The target is the lysozyme inhibitor LprI-like N-terminal domain-containing protein from Mannheimia.

Target sequence: MKKYALLIMLPAMATAEVNYSSTFIKCRSNESNNVDLANCISEETNRQEKRLNKVYNQYLKTLSPNHSKAFKEAQRAWIKYKDLSVKAAAMEYEGGSLAGISSSYKYMDMTIEKADEIEKLLKEANSR

Starting nanobody, numbered sequentially along its chain: QVQLQESGGGLVQAGGSLRLSCTASGRTSITRPMGWFRQAPGKDREFVAAINKSGTSTDNAGSVKGRFTISRDNAKNTVYLQMNSLKPEDTAVYYCAADIYSDDLDEDDFVYWGQGTQVTVSS

Modelled complex:
Amino acid sequence: MKKYALLIMLPAMATAEVNYSSTFIKCRSNESNNVDLANCISEETNRQEKRLNKVYNQYLKTLSPNHSKAFKEAQRAWIKYKDLSVKAAAMEYEGGSLAGISSSYKYMDMTIEKADEIEKLLKEANSR
Amino acid sequence: QVQLQESGGGLVQAGGSLRLSCTASGRTSITRPMGWFRQAPGKDREFVAAINKSGTSTDNAGSVKGRFTISRDNAKNTVYLQMNSLKPEDTAVYYCAADIYSDDLDEDDFVYWGQGTQVTVSS
Repeated sequence: MKKYALLIMLPAMATAEVNYSSTFIKCRSNESNNVDLANCISEETNRQEKRLNKVYNQYLKTLSPNHSKAFKEAQRAWIKYKDLSVKAAAMEYEGGSLAGISSSYKYMDMTIEKADEIEKLLKEANSR
Repeated sequence: QVQLQESGGGLVQAGGSLRLSCTASGRTSITRPMGWFRQAPGKDREFVAAINKSGTSTDNAGSVKGRFTISRDNAKNTVYLQMNSLKPEDTAVYYCAADIYSDDLDEDDFVYWGQGTQVTVSS
């Protein structure tokens, strides 16, 4: 049987999906309502923000002072972009419980993606 | 997102004391470096004091050294600014700020800001 068109899909676009921890995936698969899901997101967000802070500060230590300054400027701009993106995600649902879930997912996803990006930079810097 | 709420501002006579509080809340409960900044009318915002995550290291601007003390209570997610020997030039809006990413107390790394609380010191 076939089935699937063979997708000449962009595998890199498929890898744009967020790399959630196994803890979050297990937590999410066991919940049955939006309150329990919100708790899973909150706990994963805490873990991933700690990772982001750790890899960010470790990466800065590998940089020259001028490079570190430029990287910090980029991170400050990214924080503004993240906060606005999270606000926009909430506005899709205008104050309902889905607004909270949507914005919380966006915050968590952007945090994980940035932490992954910086962790890759750190690993490359350490391999030099 | 971190939400910061300042309190404790007001009117005080020169030589008096005031204690500002700043309570942090938001999507995460991560303890962060925190700081106080102020802006007088017609002037740029300036650094006042900062405190690391654990509360074991602080930094103060020279203009307030010896008069202002920053401290924190991490159980309450609250940072304080004890202001003693107040002078009319201390009149400003005082802003609480939080760093999300840096382990140092670099003024440029504070990215979340409160709404501010007015402190007015009369002569």

Every structure and binding effect described here is computed, not measured.

## Variant 1: V111Y

In the starting nanobody, the first baseline, CDR3 residue Val111 rests against target Arg76 and Ile79. What would you expect V111Y to do to binding, if anything?

Probably nothing: predicted binding is about the same, and the baseline stays. Tyrosine touches the same residues, suggesting that a ring fits here but adds little.

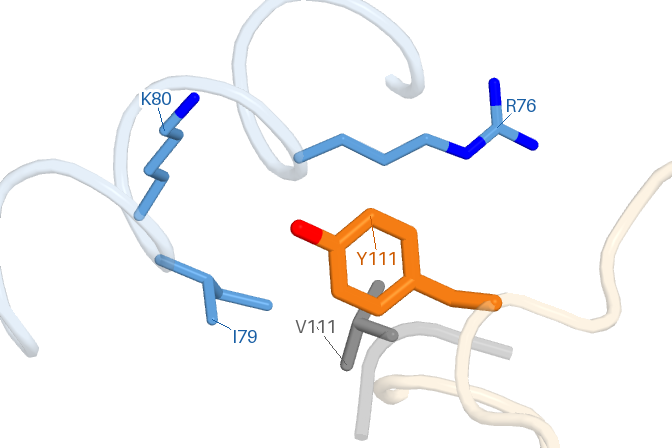
V111Y, with the old side chain gray, the new one orange, and target Arg76, Ile79 and Lys80 blue. These views use one predicted model apiece and draw its polar contacts as dashes; a bond that most other predictions lack is treated as absent in the text.

## Variant 2: Y101E

Tyr101 in CDR3 nestles among target Leu52, Asn53, Tyr56, Trp78 and Ile79, and forms a hydrogen bond to Lys82 and a backbone one to Asn57. What is Y101E likely to do to binding?

Diminish it, the prediction says, so tyrosine stays. The variant cannot be placed reliably, but a charged glutamate is presumably a poor substitute for a ring in this largely hydrophobic patch.

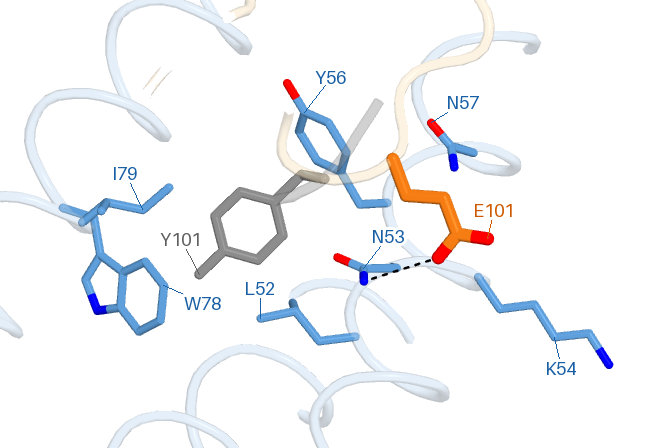
Y101E with target Leu52, Asn53, Tyr56, Asn57, Trp78 and Ile79.

## Variant 3: V111E

V111E puts an acid where the binder's valine meets target Arg76 and Ile79. Would skipping this swap mean missing a better binder?

No, predicted binding declines, and valine stays. No dependable structure emerges. Since tyrosine is tolerated, losing nonpolar contact may outweigh any attraction to Arg76.

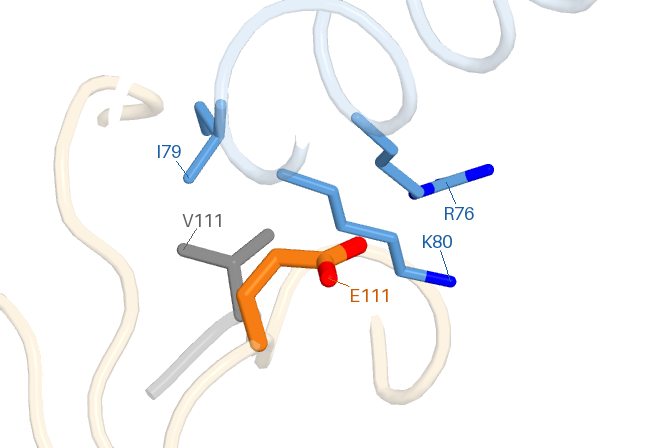
V111E beside target Arg76, Ile79 and Lys80.

## Variant 4: S102P

Ser102 in CDR3 only grazes target Tyr56 and Asn57. What is the net effect of S102P on binding?

A predicted net loss, so serine stays. The new contacts are uncertain, but proline restricts the backbone and might distort the loop beside the binder's Tyr101.

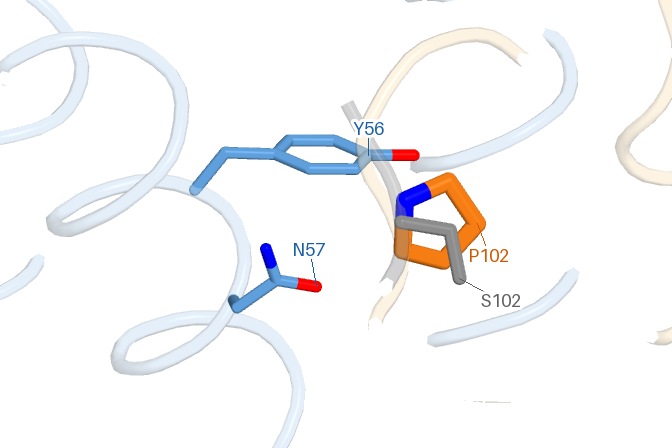
S102P near target Tyr56 and Asn57.

## Variant 5: R27L

Arg27 in CDR1 hydrogen-bonds to target Ser103 and Ser104 and lies against Tyr107. Would you expect R27L to loosen the binder's hold?

Yes, the modelled hold loosens, and arginine stays. The variant's position is unresolved, though leucine's inability to make side-chain hydrogen bonds is a plausible cause.

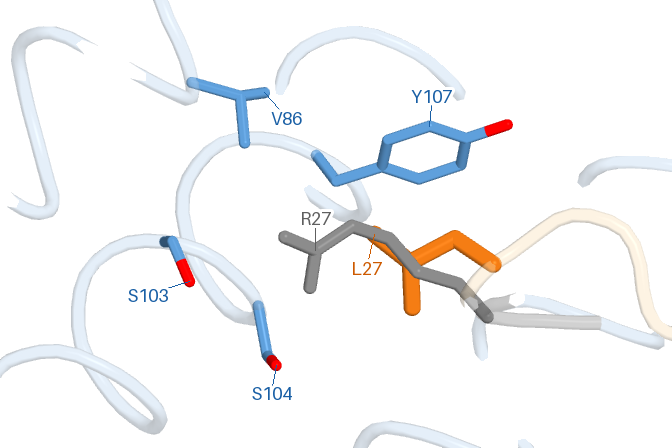
R27L with target Val86, Ser103, Ser104 and Tyr107.

## Variant 6: T28I

Thr28 in CDR1 touches target Thr45 and Asn46 and hydrogen-bonds to Glu49. Is T28I an upgrade?

No, it is a predicted downgrade, and threonine stays. There is no trustworthy model of the complex. Isoleucine keeps the branching but lacks the hydroxyl that probably suits these polar neighbors.

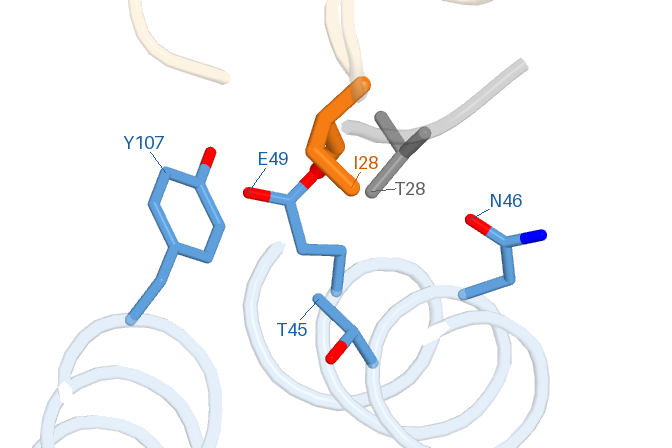
T28I with target Thr45, Asn46, Glu49 and Tyr107.

## Variant 7: Y112Q

Tyr112, at the end of CDR3, leans on target Ile79. How, if at all, would you expect Y112Q to change binding strength?

Hardly at all, by the prediction, so the baseline stands. Glutamine still reaches Ile79, and it touches and hydrogen-bonds to target Asp83. Elsewhere, binder Val2, Lys53 and Ile100 gain contacts, while Arg27 and Thr28 lose hydrogen bonds to target Ser104 and Glu49, respectively. These changes may cancel out.

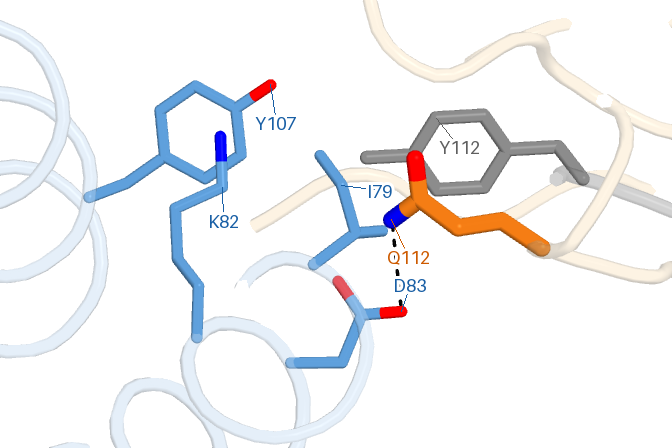
Y112Q with target Ile79, Lys82, Asp83 and Tyr107.

## Variant 8: D103S

Asp103 in CDR3 sits against target Asn57 and shares a backbone hydrogen bond with it. What is D103S likely to do to binding?

It is predicted to diminish it, so aspartate stays. No clear binding arrangement emerges. Serine could in principle keep a backbone bond, which suggests that aspartate's reach or charge matters.

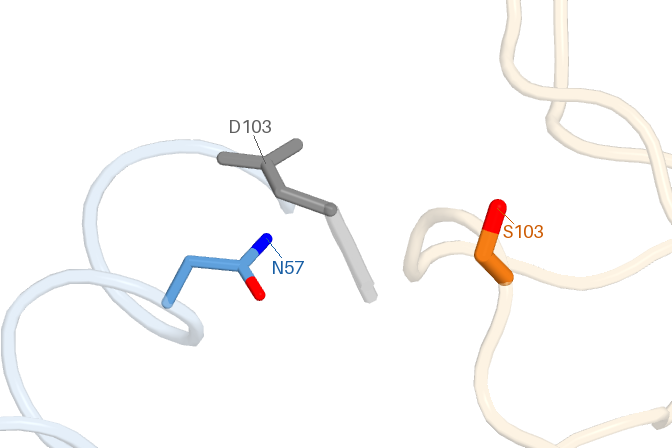
D103S, laid onto the baseline's pose, beside target Asn57.

## Variant 9: D99A

Asp99 in CDR3 makes no lasting contact with the target. Would leaving out D99A mean missing a better binder?

Yes, it is predicted to bind far better and becomes the baseline. Alanine makes no lasting contact either. Binder Thr28 gains contact with target Glu49, while binder Asp109 loses its salt bridge to target Arg76. These shifts do not explain the gain; removing the charge may help the loop adopt its binding shape.

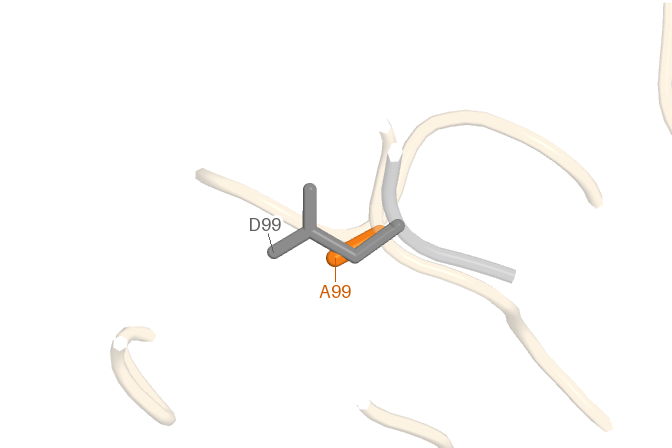
D99A, with no target residue close enough to draw.

## Variant 10: T31P

Thr31 in CDR1 also has no consistent partner on the target. What is the net effect of adding T31P to the baseline?

A net gain in predicted binding, so the baseline now carries both D99A and T31P. Proline likewise has no steady partner. Binder Asp109 regains its salt bridge to target Arg76, and binder Ser29 loses a backbone hydrogen bond to target Asn46. Proline may stiffen CDR1 in a useful shape.

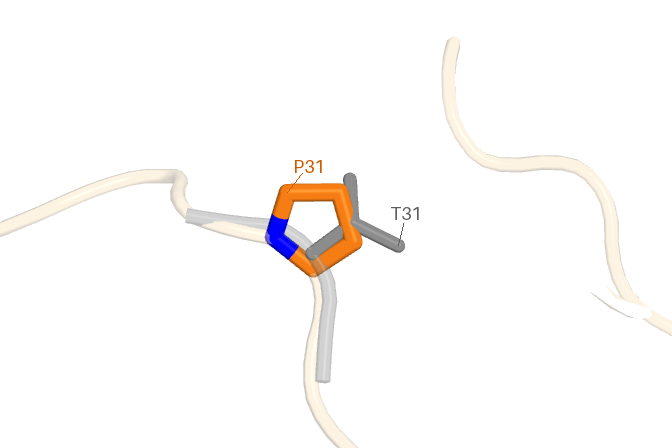
T31P, with no target residue near enough to show.

## Variant 11: I100V

Ile100 in CDR3 presses against target Ile79. Would you expect I100V to loosen the hold?

Yes, the computed hold loosens, and isoleucine stays. Valine still meets Ile79, but the salt bridge from binder Asp109 to target Arg76 disappears. The smaller side chain may seat the loop less snugly.

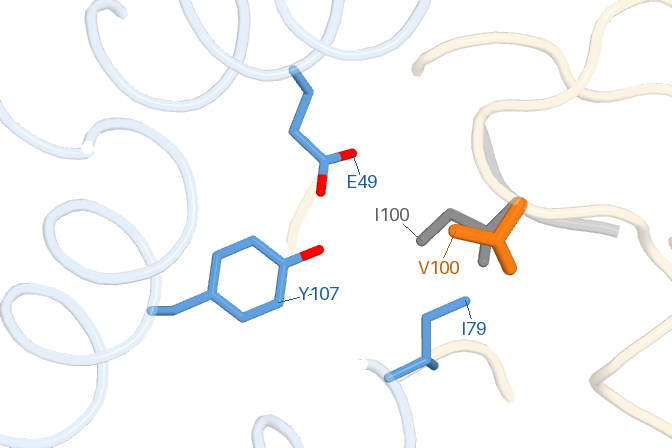
I100V with target Glu49, Ile79 and Tyr107.

## Variant 12: V111A

Binder Val111 still rests against target Arg76 and Ile79. Is V111A an upgrade?

No, it is a large predicted downgrade, and valine stays. Alanine scarcely reaches either residue, and binder Asp104 and Asp109 lose their salt bridges to target Lys72 and Arg76, respectively. Taken with the tyrosine and glutamate results, this suggests a need for uncharged bulk.

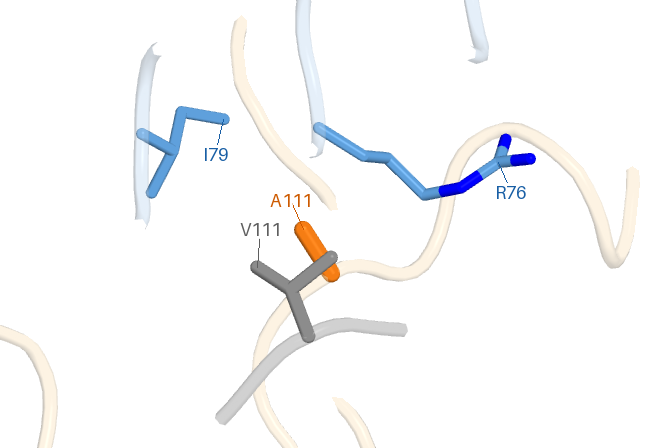
V111A beside target Arg76 and Ile79.

## Variant 13: D103I

In the current baseline, binder Asp103 hydrogen-bonds to target Asn53 and Asn57, besides its packing and backbone bond with Asn57. What would you expect D103I to do to binding?

Weaken it greatly, according to the prediction, so aspartate stays. Isoleucine touches target Asn57 and Leu60 but makes none of those bonds. Binder Tyr101 also loses its backbone bond to Asn57 and its contact with target Glu49 and Trp78. New interactions from binder Ser29 and Asp106 apparently cannot compensate. Since serine also falls short, the carboxylate itself seems important.

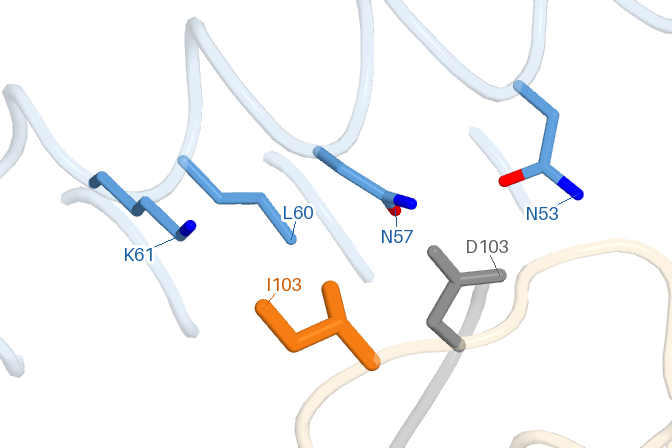
D103I with target Asn53, Asn57, Leu60 and Lys61.

## Variant 14: I100R

I100R places a long, positive side chain where the binder's isoleucine touches target Ile79. What is it likely to do to binding?

Predicted binding falls sharply, and the baseline holds. Arginine keeps the Ile79 contact, forms a salt bridge to target Glu49 and hydrogen-bonds to Tyr107, but it lies close to target Lys82. Repulsion may outweigh the new bonds, and the valine result suggests that isoleucine's shape also matters.

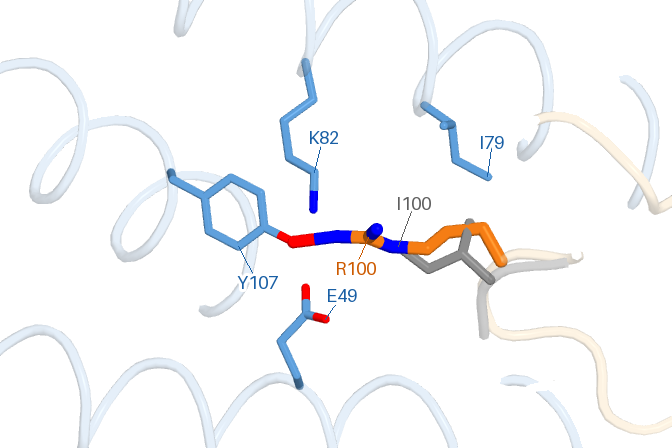
I100R with target Glu49, Ile79, Lys82 and Tyr107.

## Variant 15: Y112N

Binder Tyr112 now lies against target Asp83 and hydrogen-bonds to it. Would passing over Y112N mean missing a better binder?

No, predicted binding declines steeply, so tyrosine stays. Asparagine keeps the hydrogen bond but loses the packing. Binder Ile30 and Tyr101 lose contact with target Glu49, and Tyr101 also with Leu52, although binder Ser29 and Ile100 gain contacts. Given glutamine's neutral result on the earlier baseline, asparagine may be too short.

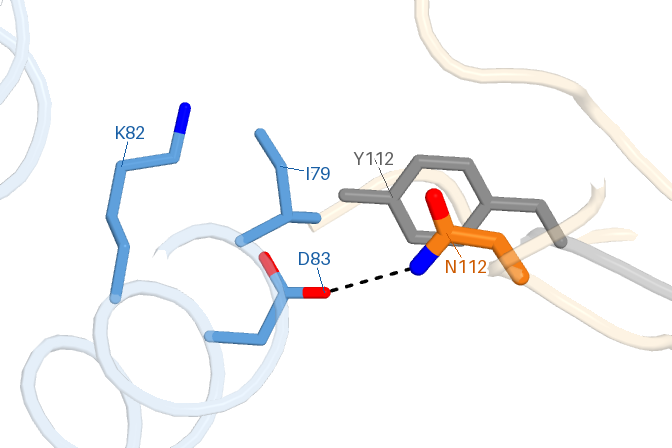
Y112N with target Ile79, Lys82 and Asp83.

## Variant 16: D104L

Asp104 in CDR3 forms a salt bridge with target Lys72. What is the net effect of D104L on binding?

A large net loss is predicted, and aspartate stays. The variant's contacts cannot be established, but leucine has no charge to pair with lysine, which probably contributes.

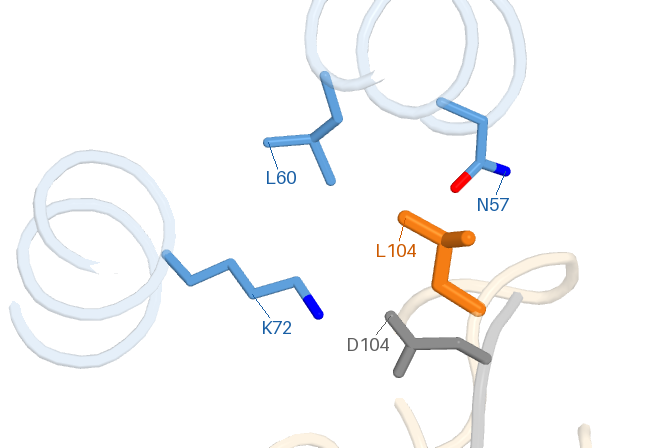
D104L with target Asn57, Leu60 and Lys72.

## What this target wants

The best design carries T31P and D99A and is predicted to bind far better than the starting nanobody.

Final sequence: QVQLQESGGGLVQAGGSLRLSCTASGRTSIPRPMGWFRQAPGKDREFVAAINKSGTSTDNAGSVKGRFTISRDNAKNTVYLQMNSLKPEDTAVYYCAAAIYSDDLDEDDFVYWGQGTQVTVSS

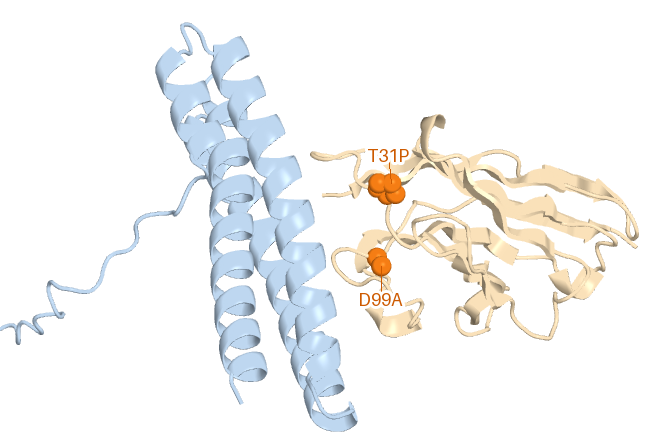
The final complex, with the target pale blue, the binder pale orange, and the side chains from T31P and D99A as orange spheres.

The predictions favor a hydrophobic core in CDR3 gathered around target Ile79: an aromatic Tyr101, a full-sized Ile100, and uncharged bulk, valine or tyrosine, at 111. Binder position 112 seems to need enough length to lie against the target, as tyrosine and glutamine do.

Around that core, they favor matched polar partners. Binder Asp103 meets target Asn53 and Asn57, while binder Asp104, Asp106 and Asp109 face the target's positive Lys72 and Arg76 patch. In CDR1, Arg27 bonds to target Ser103 and Ser104, and binder Thr28 and Arg32 engage target Glu49. The roles of Arg32, Asp106 and Asp109 rest on modelled contacts alone.

The predictions disfavor adding charge to the core, shrinking its side chains, replacing polar contacts with hydrophobic ones, and placing proline at binder position 102. They favor keeping the contact residues and adding Ala99 and Pro31, which make no steady contact with the target and may help by shaping the binder's loops.